# Minibinder design against methylglyoxal synthase

Target, methylglyoxal synthase from Eubacteriales (possibly one domain): MNIGFITHNDKKALMENFCIAYKGILKKHHLYATGMTAKRIEMATGLTVTKFLPGAMGGDKQFQNEITNGGIDMVIFFHSSSFENKTDGMSLEEITRVCDLYNVPLATNIATAESLVMCLDNGDLIR

Starting binder, 63 residues: MTLEERLKELQELKAELQEQLAAVKKRLSPEEQKGSPAHRVLKPLIAVVKERIKETKEAIAAQ

A model of the two together, with the target as the first chain:
Amino acid sequence: MNIGFITHNDKKALMENFCIAYKGILKKHHLYATGMTAKRIEMATGLTVTKFLPGAMGGDKQFQNEITNGGIDMVIFFHSSSFENKTDGMSLEEITRVCDLYNVPLATNIATAESLVMCLDNGDLIR
Amino acid sequence: MTLEERLKELQELKAELQEQLAAVKKRLSPEEQKGSPAHRVLKPLIAVVKERIKETKEAIAAQ
Repeated sequence: MNIGFITHNDKKALMENFCIAYKGILKKHHLYATGMTAKRIEMATGLTVTKFLPGAMGGDKQFQNEITNGGIDMVIFFHSSSFENKTDGMSLEEITRVCDLYNVPLATNIATAESLVMCLDNGDLIR
Repeated sequence: MTLEERLKELQELKAELQEQLAAVKKRLSPEEQKGSPAHRVLKPLIAVVKERIKETKEAIAAQ
């Protein structure tokens, strides 16, 4: 499965530690993220992550294109509730729209992300 | 990022997760907690953060 990871700036620590906690499952799959999120995940877990540009530098459009082209099977997007973090270039509204259009599973919080990752590990989500 | 900055980041994350766990425990009985996705994800995640805090403090002390 191809798993896309997106974070706003104030959620990078949450994503990093989530990936550590579920590394045993994630290591079996292909991981994709925007540049700094990818770096945080790689440094913390040792897993290989295919890197897109930083979100403010076109990474959101790269990510959306991969969703549209069938290159991403699920998305985990830990977004900020803070107004100030809306300027990091990753639009929750646009990612949600594309995931809805192409029927790609989207998790926006840790409980949903854990549920999807467990479905992967149980063999309930197969390419 | 310095070790001190990492420690602060981890401590803040731990506090947020513990607050979320406390809210789940107020909301749910022990039986309901067993089936709750919110409860299920918080325990291993807090455990990871706690261990990394310990490791980071040890690294700072070894400087």

The site lies on the target's helices. It combines nonpolar side chains (A13, L14, F18, I20, A21, A44, I110, A111) with polar ones (N17, Y22, S115) and charged ones (E16, R40, E114). The binder meets it with helices 1 and 3.

All structures and binding effects here are computed predictions, not measurements. Each variant is built on and compared with the reference, the best design up to that point. Mutations are always in the binder, and both chains have an R40.

## 1. P37A

Binder P37, in helix 3, only grazes target A111 and S115. With P37A in place, the binder is predicted to match the reference, which stays unchanged. Alanine makes the same faint contacts, so the proline ring seems to contribute little here.

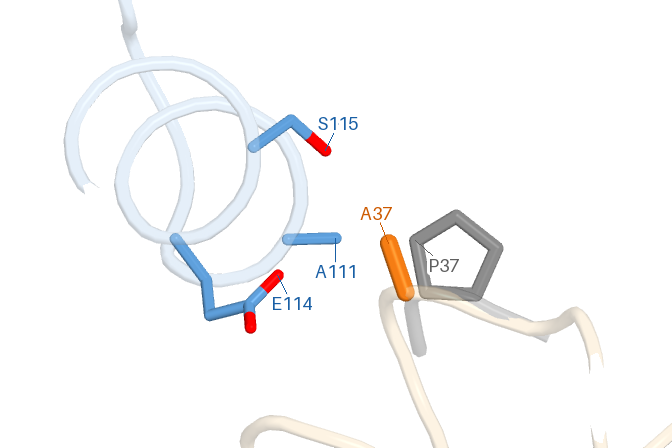
P37A near target A111, E114 and S115, with the old side chain in gray, the new one in orange and target residues in blue. Dashes in these pictures mark polar contacts in a single prediction; the discussion ignores those that don't recur across predictions.

## 2. E9D/R40Q/R52N

Binder E9, in helix 1, rests on target A13 and forms a salt bridge with target R40, while lying near the like-charged E16. In helix 3, binder R40 packs and pairs with target E114. Binder R52 forms a salt bridge with target E16, hydrogen-bonds to N17 and lies against I20.

After E9D/R40Q/R52N, the binder is predicted to hold on far more loosely than the reference does, and it has no reliable pose. All three side chains shorten and two lose their charge, which could break the salt bridges, though no single mutation can be blamed.

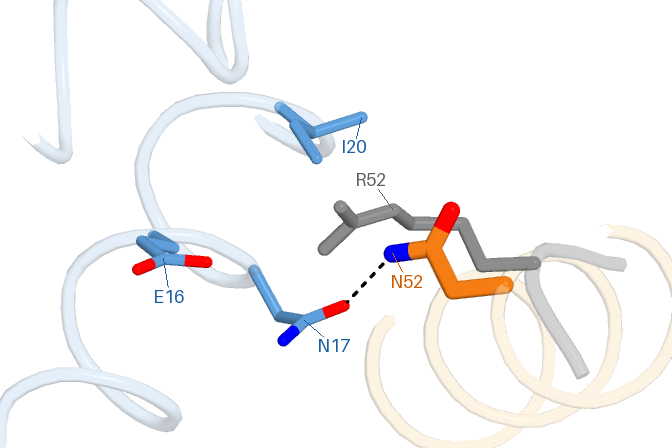
R52N with target E16, N17 and I20.

## 3. L13Q/V41M/R52L

Binder L13, in helix 1, packs against target A13, L14 and N17. Binder V41, in helix 3, sits among target Y22, I110, A111 and E114, and binder R52 pairs with target E16.

Carrying L13Q/V41M/R52L, the design is expected to bind far worse than the reference. Its placement is uncertain. A polar group at 13, a longer side chain at 41 and the missing charge at 52 could each contribute.

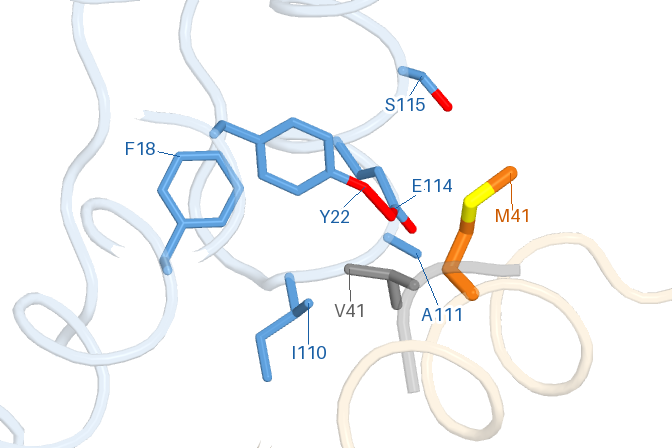
V41M among target F18, Y22, I110, A111, E114 and S115.

## 4. L10F

Here L10F is examined, at a helix 1 leucine that just brushes target N17. Predicted binding is enhanced, and the variant becomes the reference.

The phenylalanine packs against target A13 and E16, probably because its larger ring reaches surface that leucine leaves uncovered. Elsewhere, binder V48 gains contact with target N17, and binder R6 comes near the like-charged target R40.

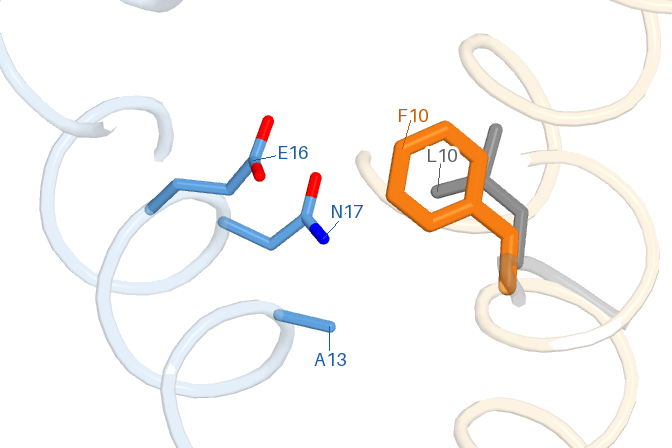
L10F with target A13, E16 and N17.

## 5. R6P/L45I/V49I

Binder R6, in helix 1, forms a salt bridge with target E16 and lies near target R40. In helix 3, binder L45 touches target N17 and I110, and binder V49 touches N17. The predicted effect of R6P/L45I/V49I is a far looser hold on the target.

Proline makes no lasting contact, and binder F10 loses its packing on target A13 and E16. Binder I45 lies against target F18 and I110, while I49 keeps N17. New contacts from binder L17 to target L14 and binder V41 to target A111 do not compensate. Proline removes a charge and may distort helix 1, a plausible cause that this variant does not isolate.

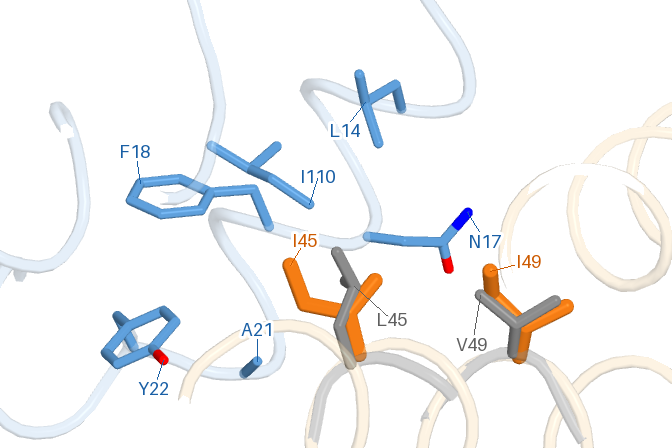
L45I/V49I with target L14, N17, F18, A21, Y22 and I110.

## 6. R6L/L45F/V48A

Binder R6 pairs with target E16, binder L45 contacts target N17 and I110, and binder V48, in helix 3, covers target N17, I20 and A21. With R6L/L45F/V48A in place, the binder is predicted to fall far short of the reference.

No dependable pose emerges. The variant removes a charge, adds bulk at 45 and trims the side chain at 48, and these effects cannot be separated.

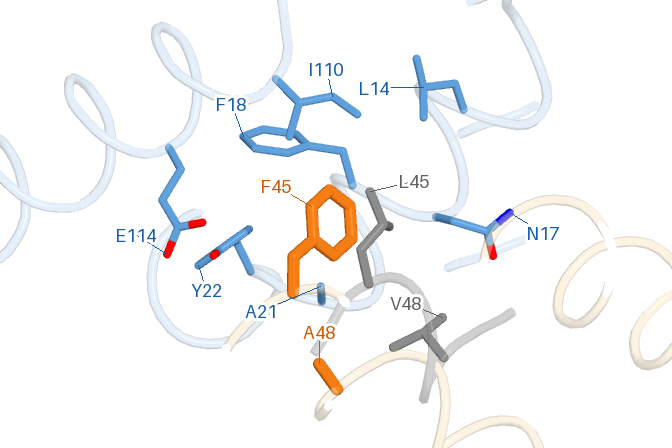
L45F/V48A with target L14, N17, F18, A21, Y22, I110 and E114.

## 7. R52W

Binder R52 engages target E16, N17 and I20 through charge, hydrogen bonding and packing. After R52W, the modelled hold is far looser than that of the reference, and the binder's position is unresolved.

Tryptophan offers ample nonpolar surface but cannot form a salt bridge. As a lone mutation, it suggests that this spot needs arginine's flexible reach and charged tip.

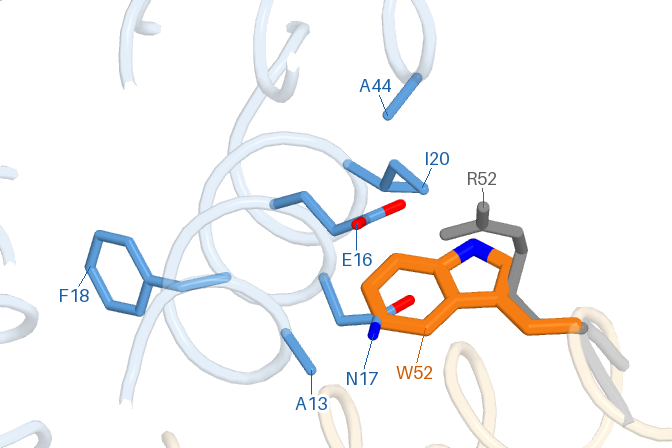
R52W laid onto the reference pose, near target E16, N17 and I20.

## 8. L13Y

Binder L13 fits against target A13, L14 and N17. Carrying L13Y, the design is predicted to bind far worse than the reference, with no trustworthy pose. The rigid aromatic ring may be too large for the space that leucine fills between the helices.

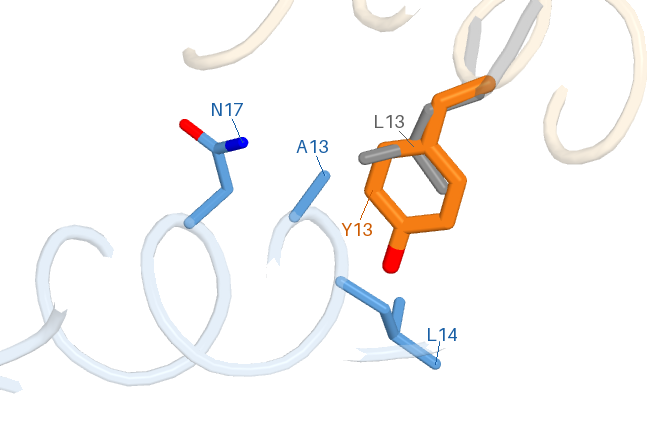
L13Y laid onto the reference pose, with target A13, L14 and N17.

## 9. L13F/R40K/L45D

Here L13F/R40K/L45D is examined. Binder L13 contacts target A13, L14 and N17, binder R40 pairs with target E114, and binder L45 lies on target N17 and I110. Computed binding is greatly diminished.

The binder finds no convincing placement. Aspartate would put a charge beside nonpolar target I110, and phenylalanine may crowd position 13. Lysine keeps the positive charge, but its own effect is unknown.

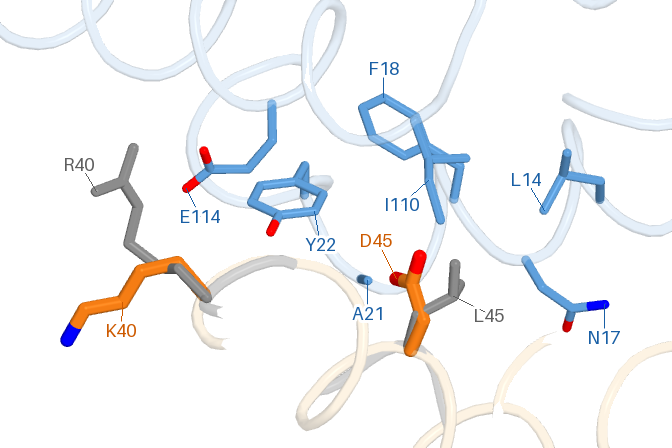
R40K/L45D laid onto the reference pose, near target N17, F18, I110 and E114.

## 10. E9H

Binder E9 lies on target A13, between the opposite charge of target R40 and the like charge of target E16. The predicted effect of E9H is a much looser hold, with an uncertain pose.

Histidine removes any repulsion from target E16 but gives up the salt bridge to target R40. That bridge appears to matter more, although the ring's shape may also fit poorly.

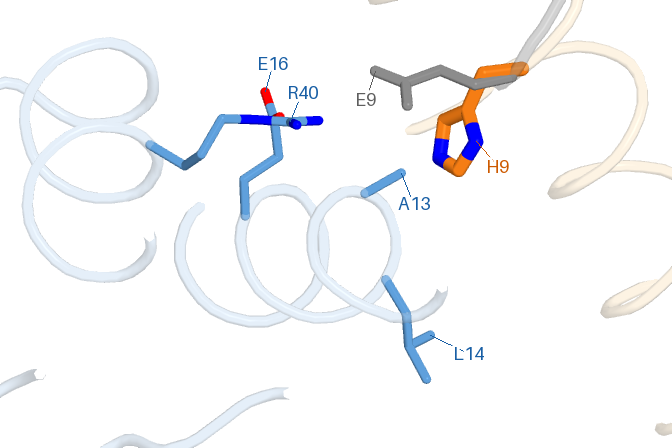
E9H laid onto the reference pose, with target A13, L14, E16 and R40.

## 11. Q20E/P44R/K54R

Binder Q20, in helix 1, skims target I110. In helix 3, binder P44 skims target Y22, and binder K54 has no persistent target contact. With Q20E/P44R/K54R in place, the binder is predicted to outperform the reference, and all three mutations are carried forward.

Binder R44 packs against target A21 and Y22 and hydrogen-bonds to the A21 backbone. Binder E20 still only skims target I110, and R54 remains out of steady contact. Binder L45 gains target F18, while binder F10 loses target A13. The contacts point toward R44, and replacing proline could also steady helix 3, but the benefit can only be assigned to the group.

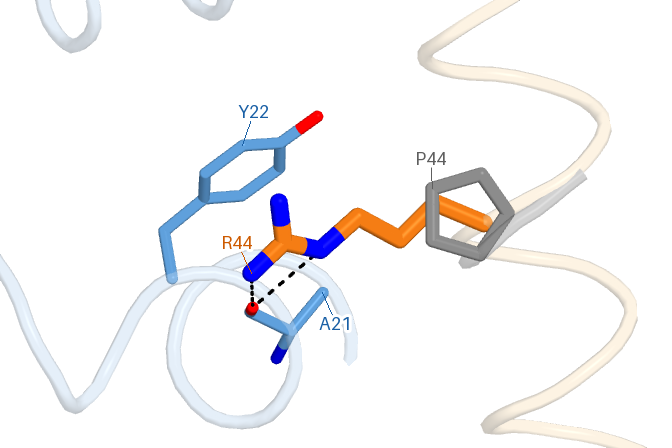
P44R with target A21 and Y22.

## 12. R52F

Binder R52 still bridges to target E16, hydrogen-bonds to N17 and touches I20. After R52F, the binder is expected to hold on far more loosely than the new reference does.

Phenylalanine keeps only the packing on target I20. The backbone at binder L45 and V49 now hydrogen-bonds to target N17, and binder V41 trades target F18 for A111. As with tryptophan, nonpolar contact seems a poor substitute for arginine's polar interactions.

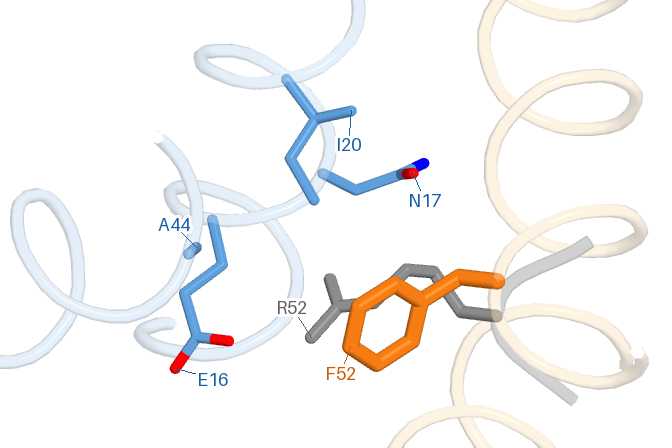
R52F with target E16, N17, I20 and A44.

## 13. V41T/L45I/V48Y

These positions line one face of helix 3. Binder V41 contacts target F18, Y22, I110 and E114, binder L45 contacts target F18 and I110, and binder V48 contacts target N17, I20 and A21. Carrying V41T/L45I/V48Y, the design is predicted to bind far worse than the reference.

No reliable pose is found. A hydroxyl in mostly nonpolar surroundings, altered branching at 45 or a large ring at 48 could each upset the fit.

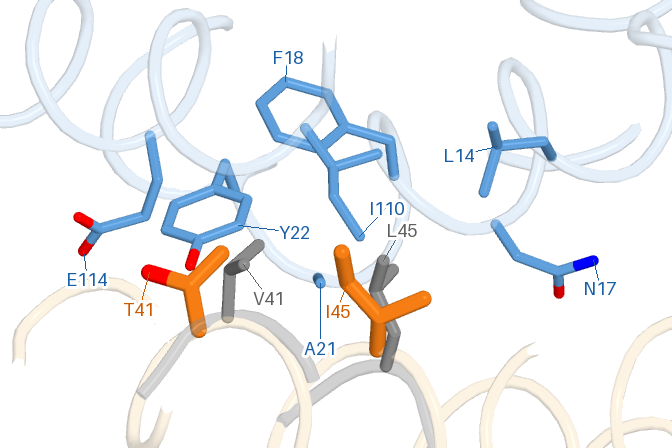
V41T/L45I laid onto the reference pose, near target F18, Y22, I110 and E114.

## 14. P37V

Here P37V is examined, with binder P37 now resting against target A111. Predicted binding is essentially unaffected, and the reference keeps its proline.

Valine also rests on target A111. Binder V41 shifts from target F18 to A111, and binder R40 loses its packing on target E114. Together with P37A, this suggests that position 37 tolerates small nonpolar residues.

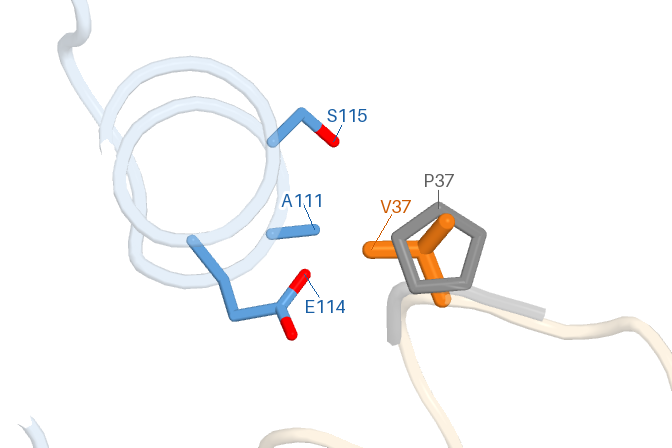
P37V near target A111, E114 and S115.

## 15. L13S

Binder L13 covers target A13, L14 and N17. The predicted effect of L13S is a looser hold, so the reference stands.

Serine makes no steady contact with the target. Binder F10 moves from target E16 to A13, binder V49 loses target N17, and binder V41 gains target A111. The small polar side chain probably leaves a gap that these shifts cannot fill.

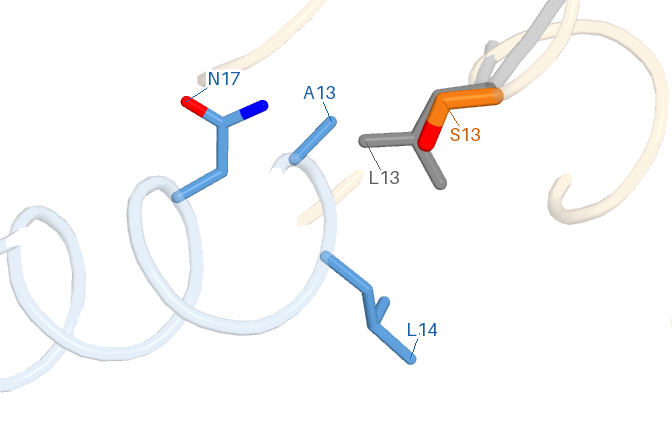
L13S with target A13, L14 and N17.

## 16. L13V

L13V changes the same binder leucine, which spans target A13, L14 and N17. With it in place, the binder is predicted to underperform the reference.

Valine reaches only target A13, and binder V41 again exchanges target F18 for A111. Being nonpolar is apparently not enough at 13. Serine and valine seem too short, and tyrosine, which costs more, too bulky.

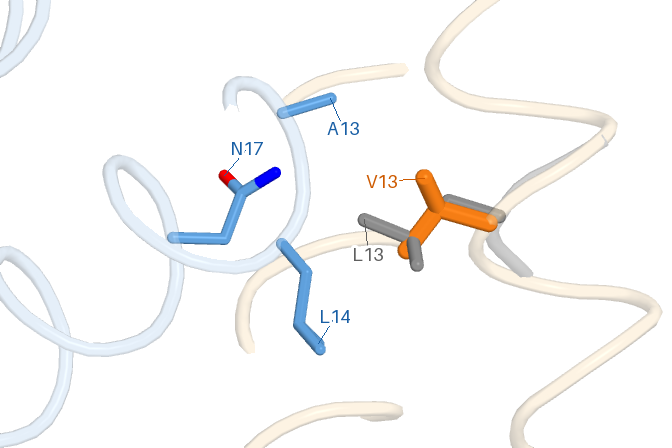
L13V with target A13, L14 and N17.

## 17. E9Y

Binder E9 touches target A13 and pairs with target R40, close to target E16. After E9Y, the modelled hold is far looser than that of the reference, and the pose is undetermined.

Like histidine, tyrosine replaces the carboxylate with a ring. Both results fit a need for the salt bridge, though neither separates lost charge from added bulk.

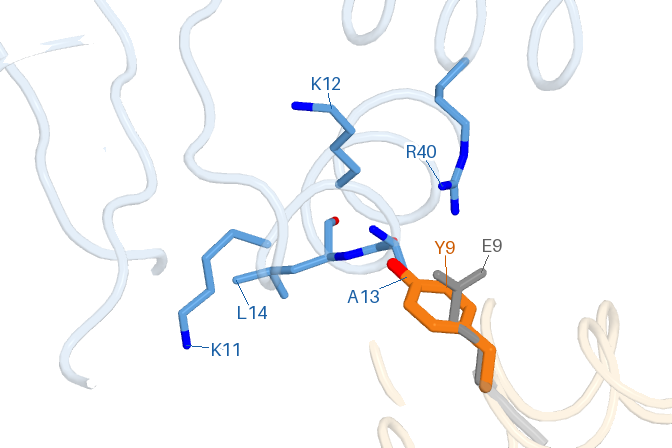
E9Y laid onto the reference pose, with target K11, K12, A13, L14 and R40.

## 18. E20F/V41I/V49F

Binder E20 has only glancing contact with target I110. Binder V41 nestles among target F18, Y22, I110 and E114, and binder V49 lies on target N17. Carrying E20F/V41I/V49F, the design is predicted to bind far worse than the reference and is not kept.

Its placement is unreliable. All three side chains grow, so crowding is plausible, but the responsible position is unknown.

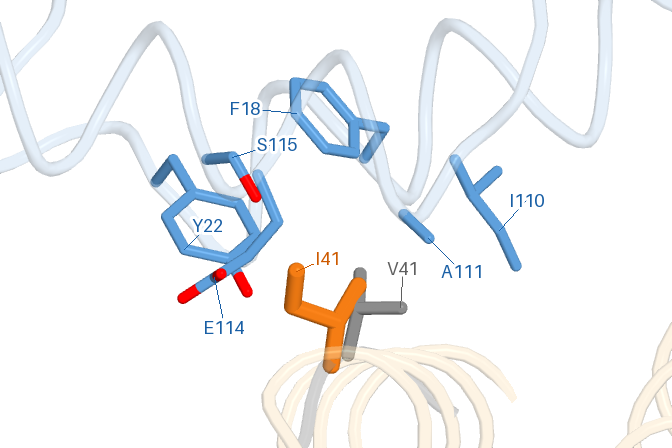
V41I laid onto the reference pose, among target F18, Y22, I110, A111, E114 and S115.

## Final design

The best design is variant 11, which carries L10F/Q20E/P44R/K54R relative to the start. It is predicted to bind far better than the starting binder, and its interface is modelled with confidence.

Final sequence: MTLEERLKEFQELKAELQEELAAVKKRLSPEEQKGSPAHRVLKRLIAVVKERIRETKEAIAAQ

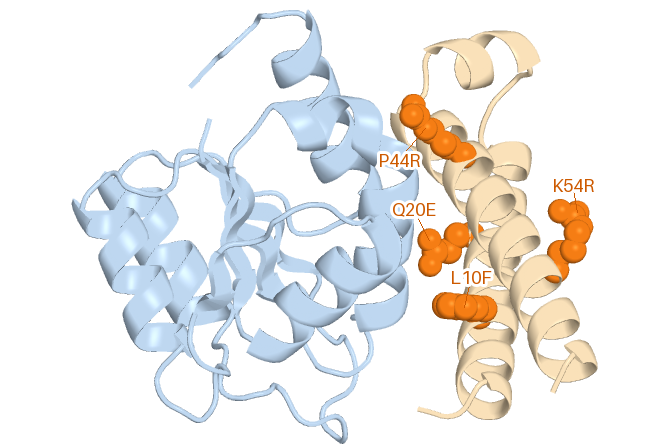
The final complex, with the target in pale blue, the binder in pale orange and side chains that differ from the start as orange spheres.

## What the target wants from a binder

The predictions favor closely fitted nonpolar side chains flanked by matched charges. On binder helix 1, they favor glutamate at 9 to pair with target R40, phenylalanine at 10 against target E16, and leucine at 13 across target A13, L14 and N17. On helix 3, they favor arginine at 52 for target E16, N17 and I20. Single mutations support each of these choices.

Binder V41, L42, L45, V48 and V49 form the nonpolar face that covers target N17, F18, I20, A21, Y22 and I110. Around it, binder R6 pairs with target E16, binder R40 pairs with target E114, and binder R44 reaches the backbone of target A21. The case for these residues is less direct, since they change only in combination or, for L42, not at all. Binder position 37 accepts proline, alanine or valine about equally.

The predictions argue against rings at binder positions 9 and 52, and against shrinking or enlarging the leucine at 13. More tentatively, they disfavor proline at 6 and added bulk or polarity on the nonpolar face of helix 3. Both predicted gains come from variants that put a larger side chain where the old one hardly reaches the target, while leaving the established contact residues in place.